# Mutating a minibinder against a Clostridium DarT domain-containing protein

The target is a DarT domain-containing protein from an unclassified Clostridium.

Target sequence, possibly a single domain: MKGLYHYTSTFHLPQILSCDYLKLTRGILDDYAVWFTTSITPSGNGLEGSVVDKGEIRFVMKDILAIKWKDYRKKFTKGKDRILREKWADALEVNQKPGTWWLTTDFVTLDNVQAIENIRTGIKIDFPAPIDEILDKLI

Starting minibinder: GRSERFRRLREQYRRQQEAFDDFFNAGYERLEASGNEEKLRFFLRLRDFFDENFFNGSPPEFSAVMRLVNELLDEVR

The predicted pose of the binder on its target:
């Protein structure tokens, strides 16, 4: 059973906790997904050079239904807009570790989260916990 | 406290966003002048994607956007 992580920033953490879900990301061709990785580090997941530092916070997921990027990519690059979708998928993978990427197209509520960790400090909090306690310890 | 820290971060990110707006506006002018509608349309999708995801916790596909924008600009020289 592979462990899935969702990486984000301290900037976004309060909104995620307030909303009680991980937001579907609208893709460049109106495809929506929530992204995960099996990597214990944020490197190789398209997070380097981000305007917002998404290598700060790690959500440790419970067992969730998700699909591998390489399987999603086969479907994503078929049919309409195939050439553009292939260019985008290729650009995403440059200098990355796409073998660790997983995603889902379904809503992911936080009852699917086992723990939340600040990677920079090493502080980890089992979830659920009071929101103010999470913010005080991880930000 | 936390609200003051987040206020300073939002101001910092707003200034960064203004610099990226200048970059994308210059790219728009070059691609519009090229007359290549297909490349302009793809550029606009990349710009819209970047703007929508700048602050909202989306995966940072930033390097992919910049790579593809620069490729488009090189192709219309």
């Amino acid at each position: 059973m592979k462990g899935l992580y969702h990486y984000t920033s301290t900037f976004h953490l309060p909104q995620i906790l307030s909303c009680d879900y991980l937001k579907l990301t609208r893709g460049i061709l109106d495809d929506y997904a929530v992204w995960f990785t099996t990597s214990i580090t944020p490197s190789g997941n398209g997070l380097e050079g981000s305007v917002v530092d998404k290598g700060e916070i790690r959500f440790v997921m419970k067992d969730i239904l998700a699909i591998k990027w390489k399987d999603y990519r086969k479907k994503f690059t078929k049919g309409k807009d195939r050439i553009l979708r292939e260019k985008w998928a290729d650009a995403l993978e440059v200098n990355q570790k796409p073998g660790t990427w997983w995603l889902t197209t379904d809503f992911v509520t936080l009852d699917n989260v086992q723990a939340i960790e600040n990677i920079r400090t090493g502080i980890k909090i089992d979830f659920p916990a009071p929101i103010d306690e999470i913010l005080d310890k991880l930000i | 406290g936390r609200s003051e820290r987040f206020r300073r971060l939002r101001e910092q990110y707003r200034r960064q966003q203004e610099a990226f707006d200048d970059f994308f506006n210059a790219g728009y002018e070059r691609l519009e002048a090229s007359g290549n509608e297909e490349k302009l349309r793809f550029f606009l999708r990349l710009r819209d994607f970047f703007d929508e995801n700048f602050f909202n916790g989306s995966p940072p596909e930033f390097s992919a956007v910049m790579r593809l924008v620069n490729e488009l600009l090189d192709e219309v020289r």

All structures here are computed rather than measured, so read every effect on binding as a prediction.

## E52→V and R67→E

In the starting binder, our parent sequence, E52 forms a salt bridge with target R26 and R67 rests against target V94. Mutating both is predicted to be deleterious. The candidate has no reliable modelled pose, so its contacts are unknown. Valine cannot form that salt bridge, but either mutation could be responsible.

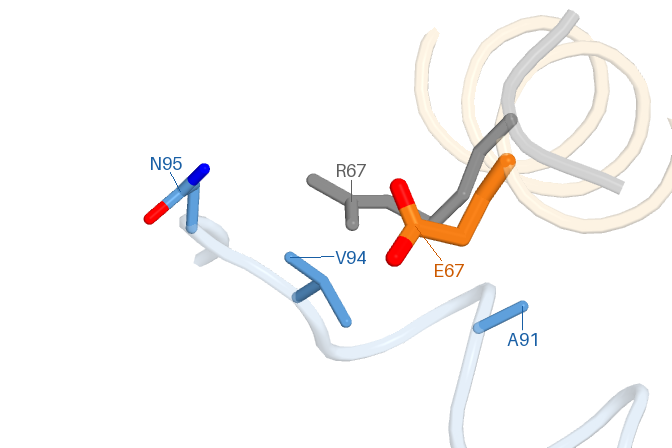
R67→E near target A91, V94 and N95, with the old side chain in gray, the new one in orange and target residues in blue. These views use one predicted model apiece and draw its polar contacts as dashes; only those that persist from model to model count as bonds in the text.

## F42→H

Binder F42, in helix 2, lies against target L84. With histidine there, predicted affinity falls sharply, and no dependable pose emerges. A smaller, more polar ring is probably a poor partner for leucine.

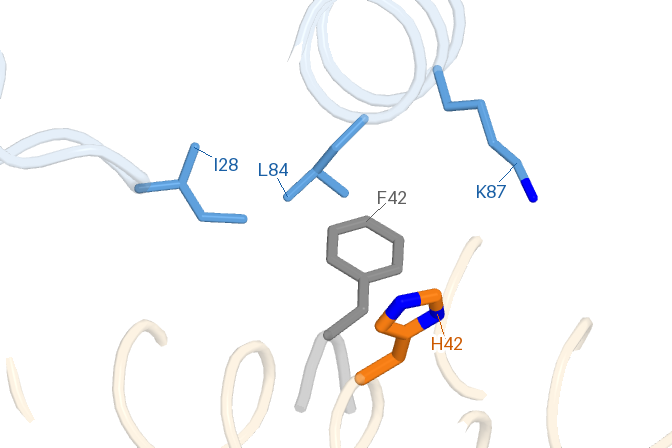
F42→H with target I28, L84 and K87.

## E61→D

In the binder's third helix, E61 contacts target W88 and L92. Shortening it to aspartate lowers predicted affinity. D61 only grazes target G46 and W88. The charge is unchanged, which suggests that glutamate's extra methylene helps it reach the nonpolar surface.

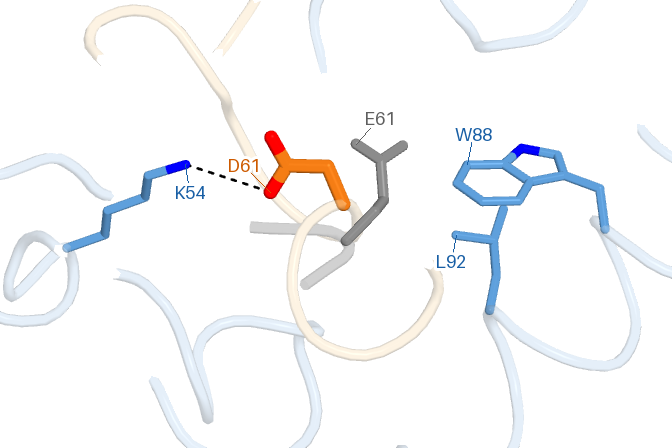
E61→D with target K54, W88 and L92.

## F20→Y and F42→Y

Binder F20 touches target V51, and F42 touches target L84. Adding a hydroxyl to each ring is predicted to be deleterious. Both tyrosines keep those partners, but binder R45 loses its hydrogen bond to the target I28 backbone. The polar groups may sit awkwardly on these nonpolar patches, though their effects can't be separated.

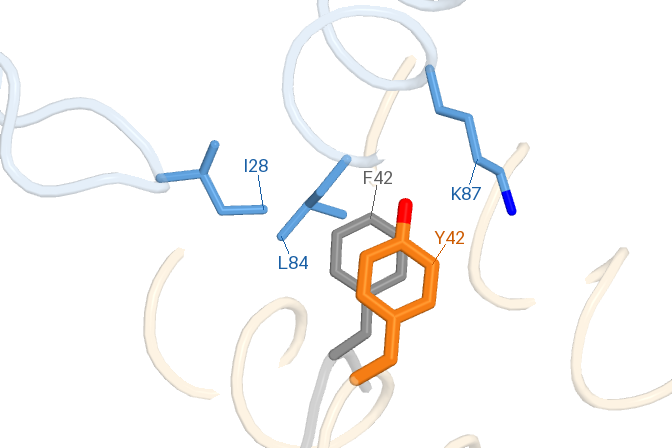
F42→Y beside target I28, L84 and K87.

## D48→R

Binder D48, in helix 2, makes no consistent contact with the target. Predicted affinity rises with arginine, and this candidate becomes the parent sequence.

R48 forms a salt bridge with target D30, hydrogen-bonds to the target I28 backbone and lies against target R26. Binder R45 also gains a bridge to D30. Replacing an acid with a long, positive hydrogen-bond donor apparently outweighs the repulsion from R26.

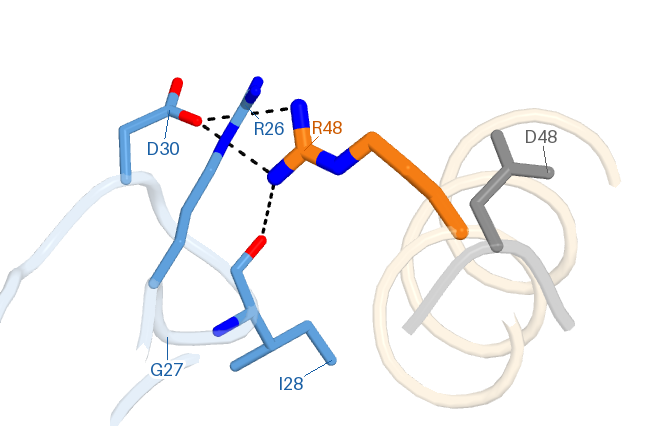
D48→R with target R26, G27, I28 and D30.

## E61→D and L68→I

Binder E61 meets target W88 and L92, while L68 covers target W88 and A91. Predicted affinity decreases for the pair. D61 keeps only L92, I68 retains both partners, and the distant bridge from binder R2 to target D136 disappears. E61→D was unfavorable alone in the earlier parent, so it may explain the drop without any contribution from isoleucine.

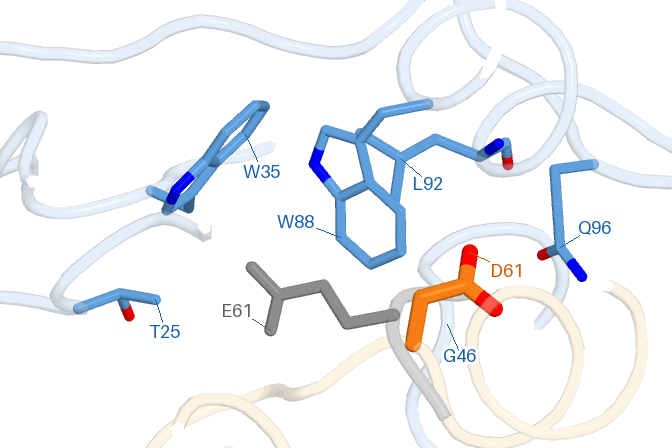
E61→D among target T25, W35, G46, W88, L92 and Q96.

## F42→M and R67→S

In the current parent, F42 spans target I28 and L84, and R67 touches target V94. These mutations are predicted to be strongly deleterious.

M42 holds only L84, and S67 has no lasting contact. Binder R45 also loses its bridge to target D30, and R48 its hydrogen bond to target I28. Reduced packing at either mutated position could have loosened this network.

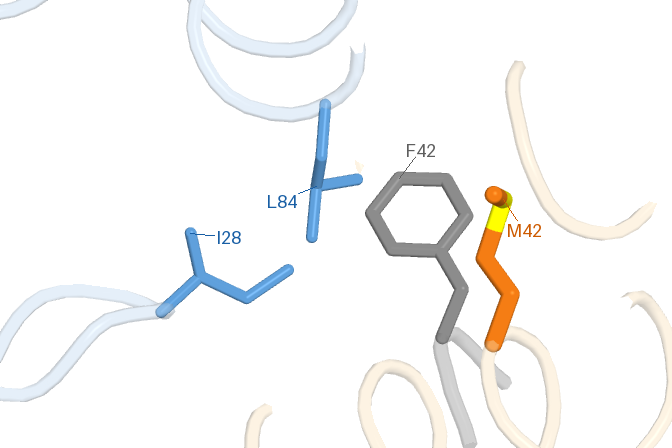
F42→M next to target I28 and L84.

## E52→D

Binder E52 pairs with target R26. With the shorter acid, predicted affinity falls. D52 still makes the salt bridge, but binder R48 no longer lies against R26 and binder R45 loses its bridge to target D30. Glutamate's length may let it reach R26 without disturbing these neighbors.

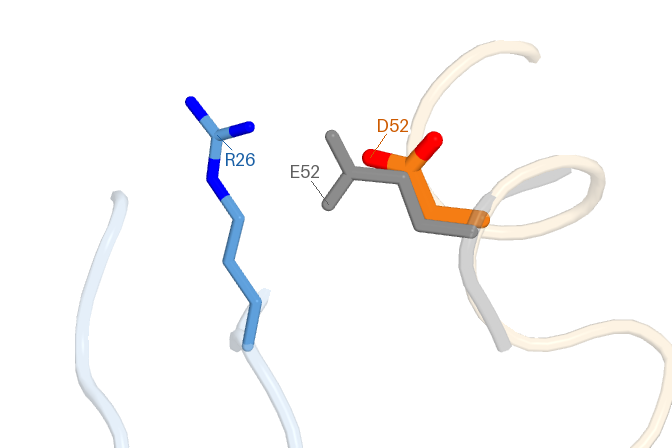
E52→D and target R26.

## F49→Q and P59→L

Binder F49 sits against target T25 through I28 and W88, while P59 touches target G46 and L47. The double mutation is predicted to be deleterious.

Q49 keeps I28 and W88 and hydrogen-bonds to the target R26 backbone, while L59 contacts target W35. The bridge from binder R45 to target D30 is lost. One plausible cause is that an amide covers less surface than a ring, although L59 may contribute.

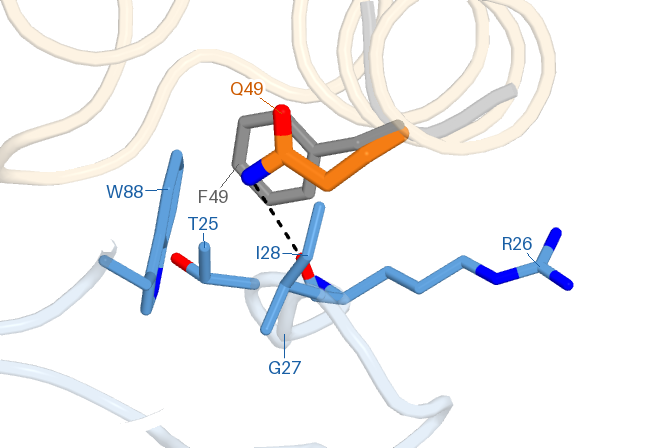
F49→Q with target T25, R26, G27, I28 and W88.

## V65→W

Binder V65, in helix 3, nestles against target W88. Tryptophan brings a large decrease in predicted affinity and leaves no trustworthy pose. There is probably too little room beside W88 for such a bulky side chain.

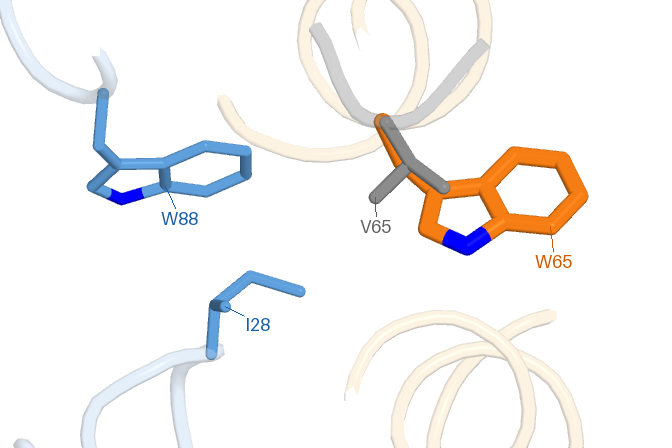
V65→W near target I28 and W88.

## F6→A and G57→M

Binder F6, in helix 1, contacts target T10, F11, P14 and I139. G57, in a binder loop, makes a backbone hydrogen bond to target K54. Together the mutations increase predicted affinity, and both enter the parent sequence.

A6 merely brushes target F11, and M57 has little contact with K54. Binder P60 picks up target S43, but other contacts vanish. The contacts don't explain the gain, and neither mutation is tested alone.

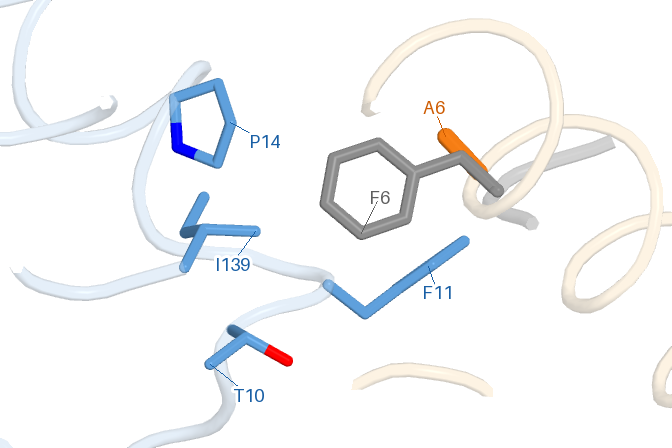
F6→A with target T10, F11, P14 and I139.

## F55→P and P59→G

Binder loop residue F55 touches target F11 and V52 and hydrogen-bonds through its backbone to target H12. P59, early in helix 3, just skims target S43. This combination is predicted to be beneficial and is carried forward.

P55 keeps only V52, and G59 lightly touches target N45. Meanwhile, binder N56 gains target H12 and R48 regains target R26. Proline restricts the backbone and glycine frees it, so the pair may give the loop a better-fitting shape.

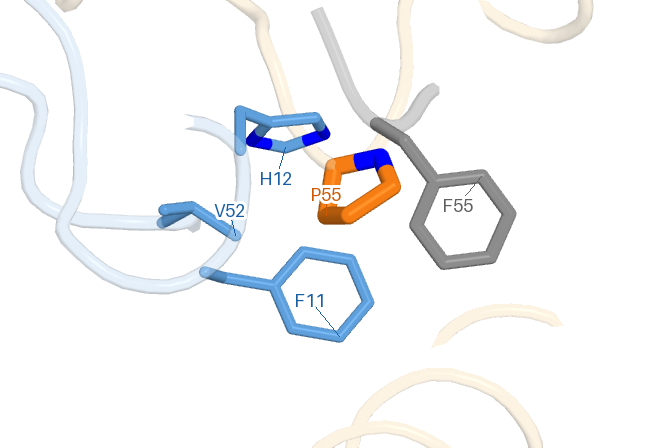
F55→P beside target F11, H12 and V52.

## R45→Q and N56→H

Binder R45 lies along target I28 and L29, hydrogen-bonds to the I28 backbone and bridges to target D30. Binder N56 touches target H12 and K54. Predicted affinity falls when both change.

Q45 makes only glancing contacts, whereas H56 keeps H12 and forms a backbone hydrogen bond to K54. Losing arginine's reach and charge is the likelier cause, though it isn't isolated.

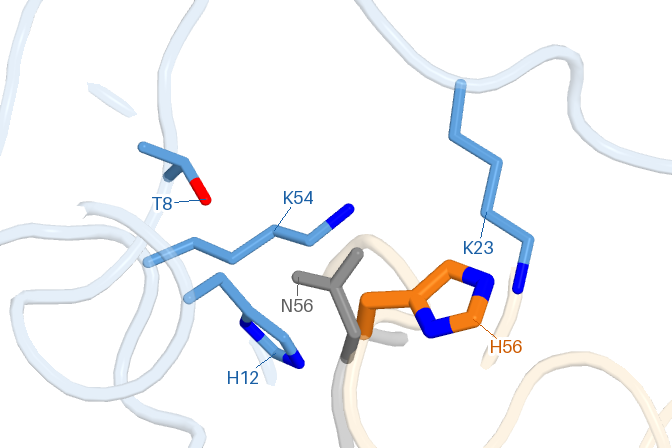
N56→H with target T8, H12, K23 and K54.

## N56→D

Here binder N56, which contacts target H12 and K54, is mutated alone. The change is predicted to be neutral, and the parent sequence stays. D56 retains H12 and makes a backbone hydrogen bond to K54. Its similar shape seems to serve equally well, with no evident benefit from the charge.

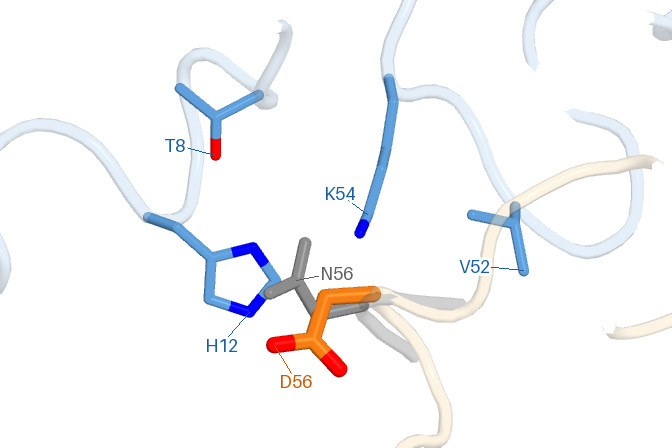
N56→D with target T8, H12, V52 and K54.

## Y13→V and F42→W

Binder Y13, in helix 1, spans target F11 and V52, while F42 contacts target I28 and L84. For this candidate, predicted affinity decreases. V13 reaches only F11, and W42 adds target L29 to its contacts. The lost V52 contact may outweigh that addition, or the larger ring may itself fit poorly.

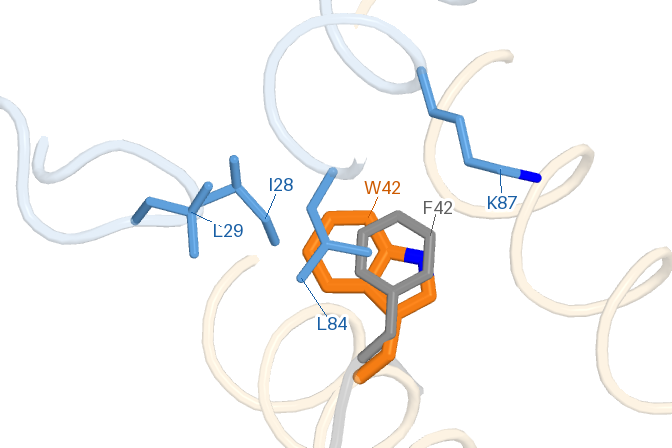
F42→W among target I28, L29, L84 and K87.

## F49→S

The parent's F49 rests on target R26, G27, I28 and W88. Serine is predicted to be highly deleterious. It loses W88 and scarcely reaches the others, while binder R45 loses its hydrogen bond to I28. Consistent with the glutamine candidate, this site appears to need a broad nonpolar side chain.

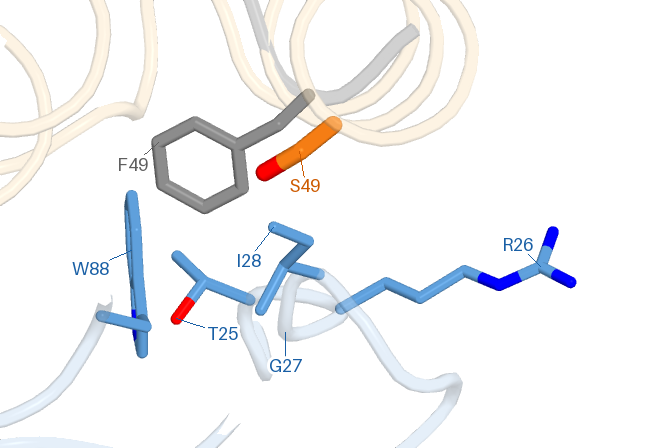
F49→S with target T25, R26, G27, I28 and W88.

## P55→I and M57→W

Binder P55 contacts target V52, and M57 lightly touches target V51, V52 and K54. Predicted affinity falls steeply with these mutations.

I55 trades V52 for a backbone hydrogen bond to target H12, and W57 only brushes K54. Binder N56 loses H12, and R45 loses its bridge to target D30. Removing proline's constraint or adding tryptophan's bulk may shift the loop and the binder with it.

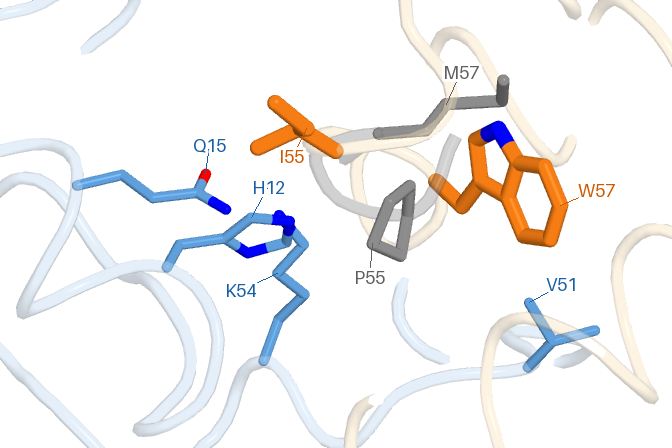
P55→I and M57→W near target H12, Q15, V51 and K54, with the old binder overlaid on the new pose.

## The best design and what the target favors

The best design carries F6→A, D48→R, F55→P, G57→M and P59→G. Its predicted affinity is far above the starting binder's, and its interface is modelled with confidence.

Best sequence: GRSERARRLREQYRRQQEAFDDFFNAGYERLEASGNEEKLRFFLRLRRFFDENFPNMSGPEFSAVMRLVNELLDEVR

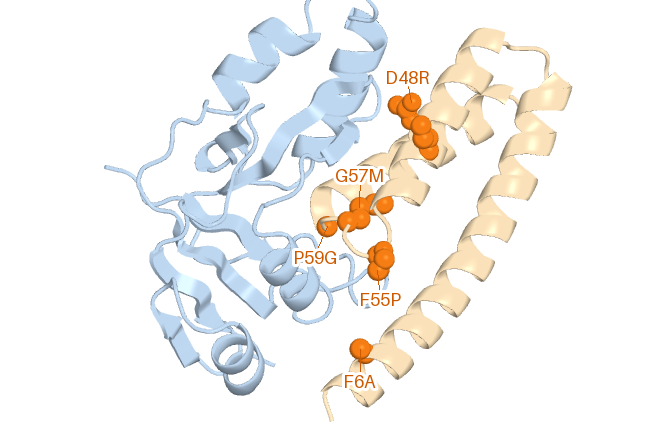
The final complex, with the target in pale blue, the binder in pale orange and the mutated side chains as orange spheres.

The predictions favor nonpolar coverage of target I28, L84 and W88. Phenylalanine suits binder positions 42 and 49, and compact valine suits 65. Binder L46, A64 and L68 also line W88, while Y13 covers target F11 and V52 on another patch, though none of these is tested alone.

Along target R26 to D30, the models prefer long charged side chains. Binder arginines at 45 and 48 engage D30 and the I28 backbone, and glutamate at 52 pairs with R26.

In and beside the binder loop, the favored combination is P55, M57 and G59, each introduced as part of a pair, with asparagine or aspartate at 56. The same models argue against polar replacements at binder positions 42 and 49, shorter acids at 52 and 61, tryptophan at 65, and isoleucine at 55 combined with tryptophan at 57.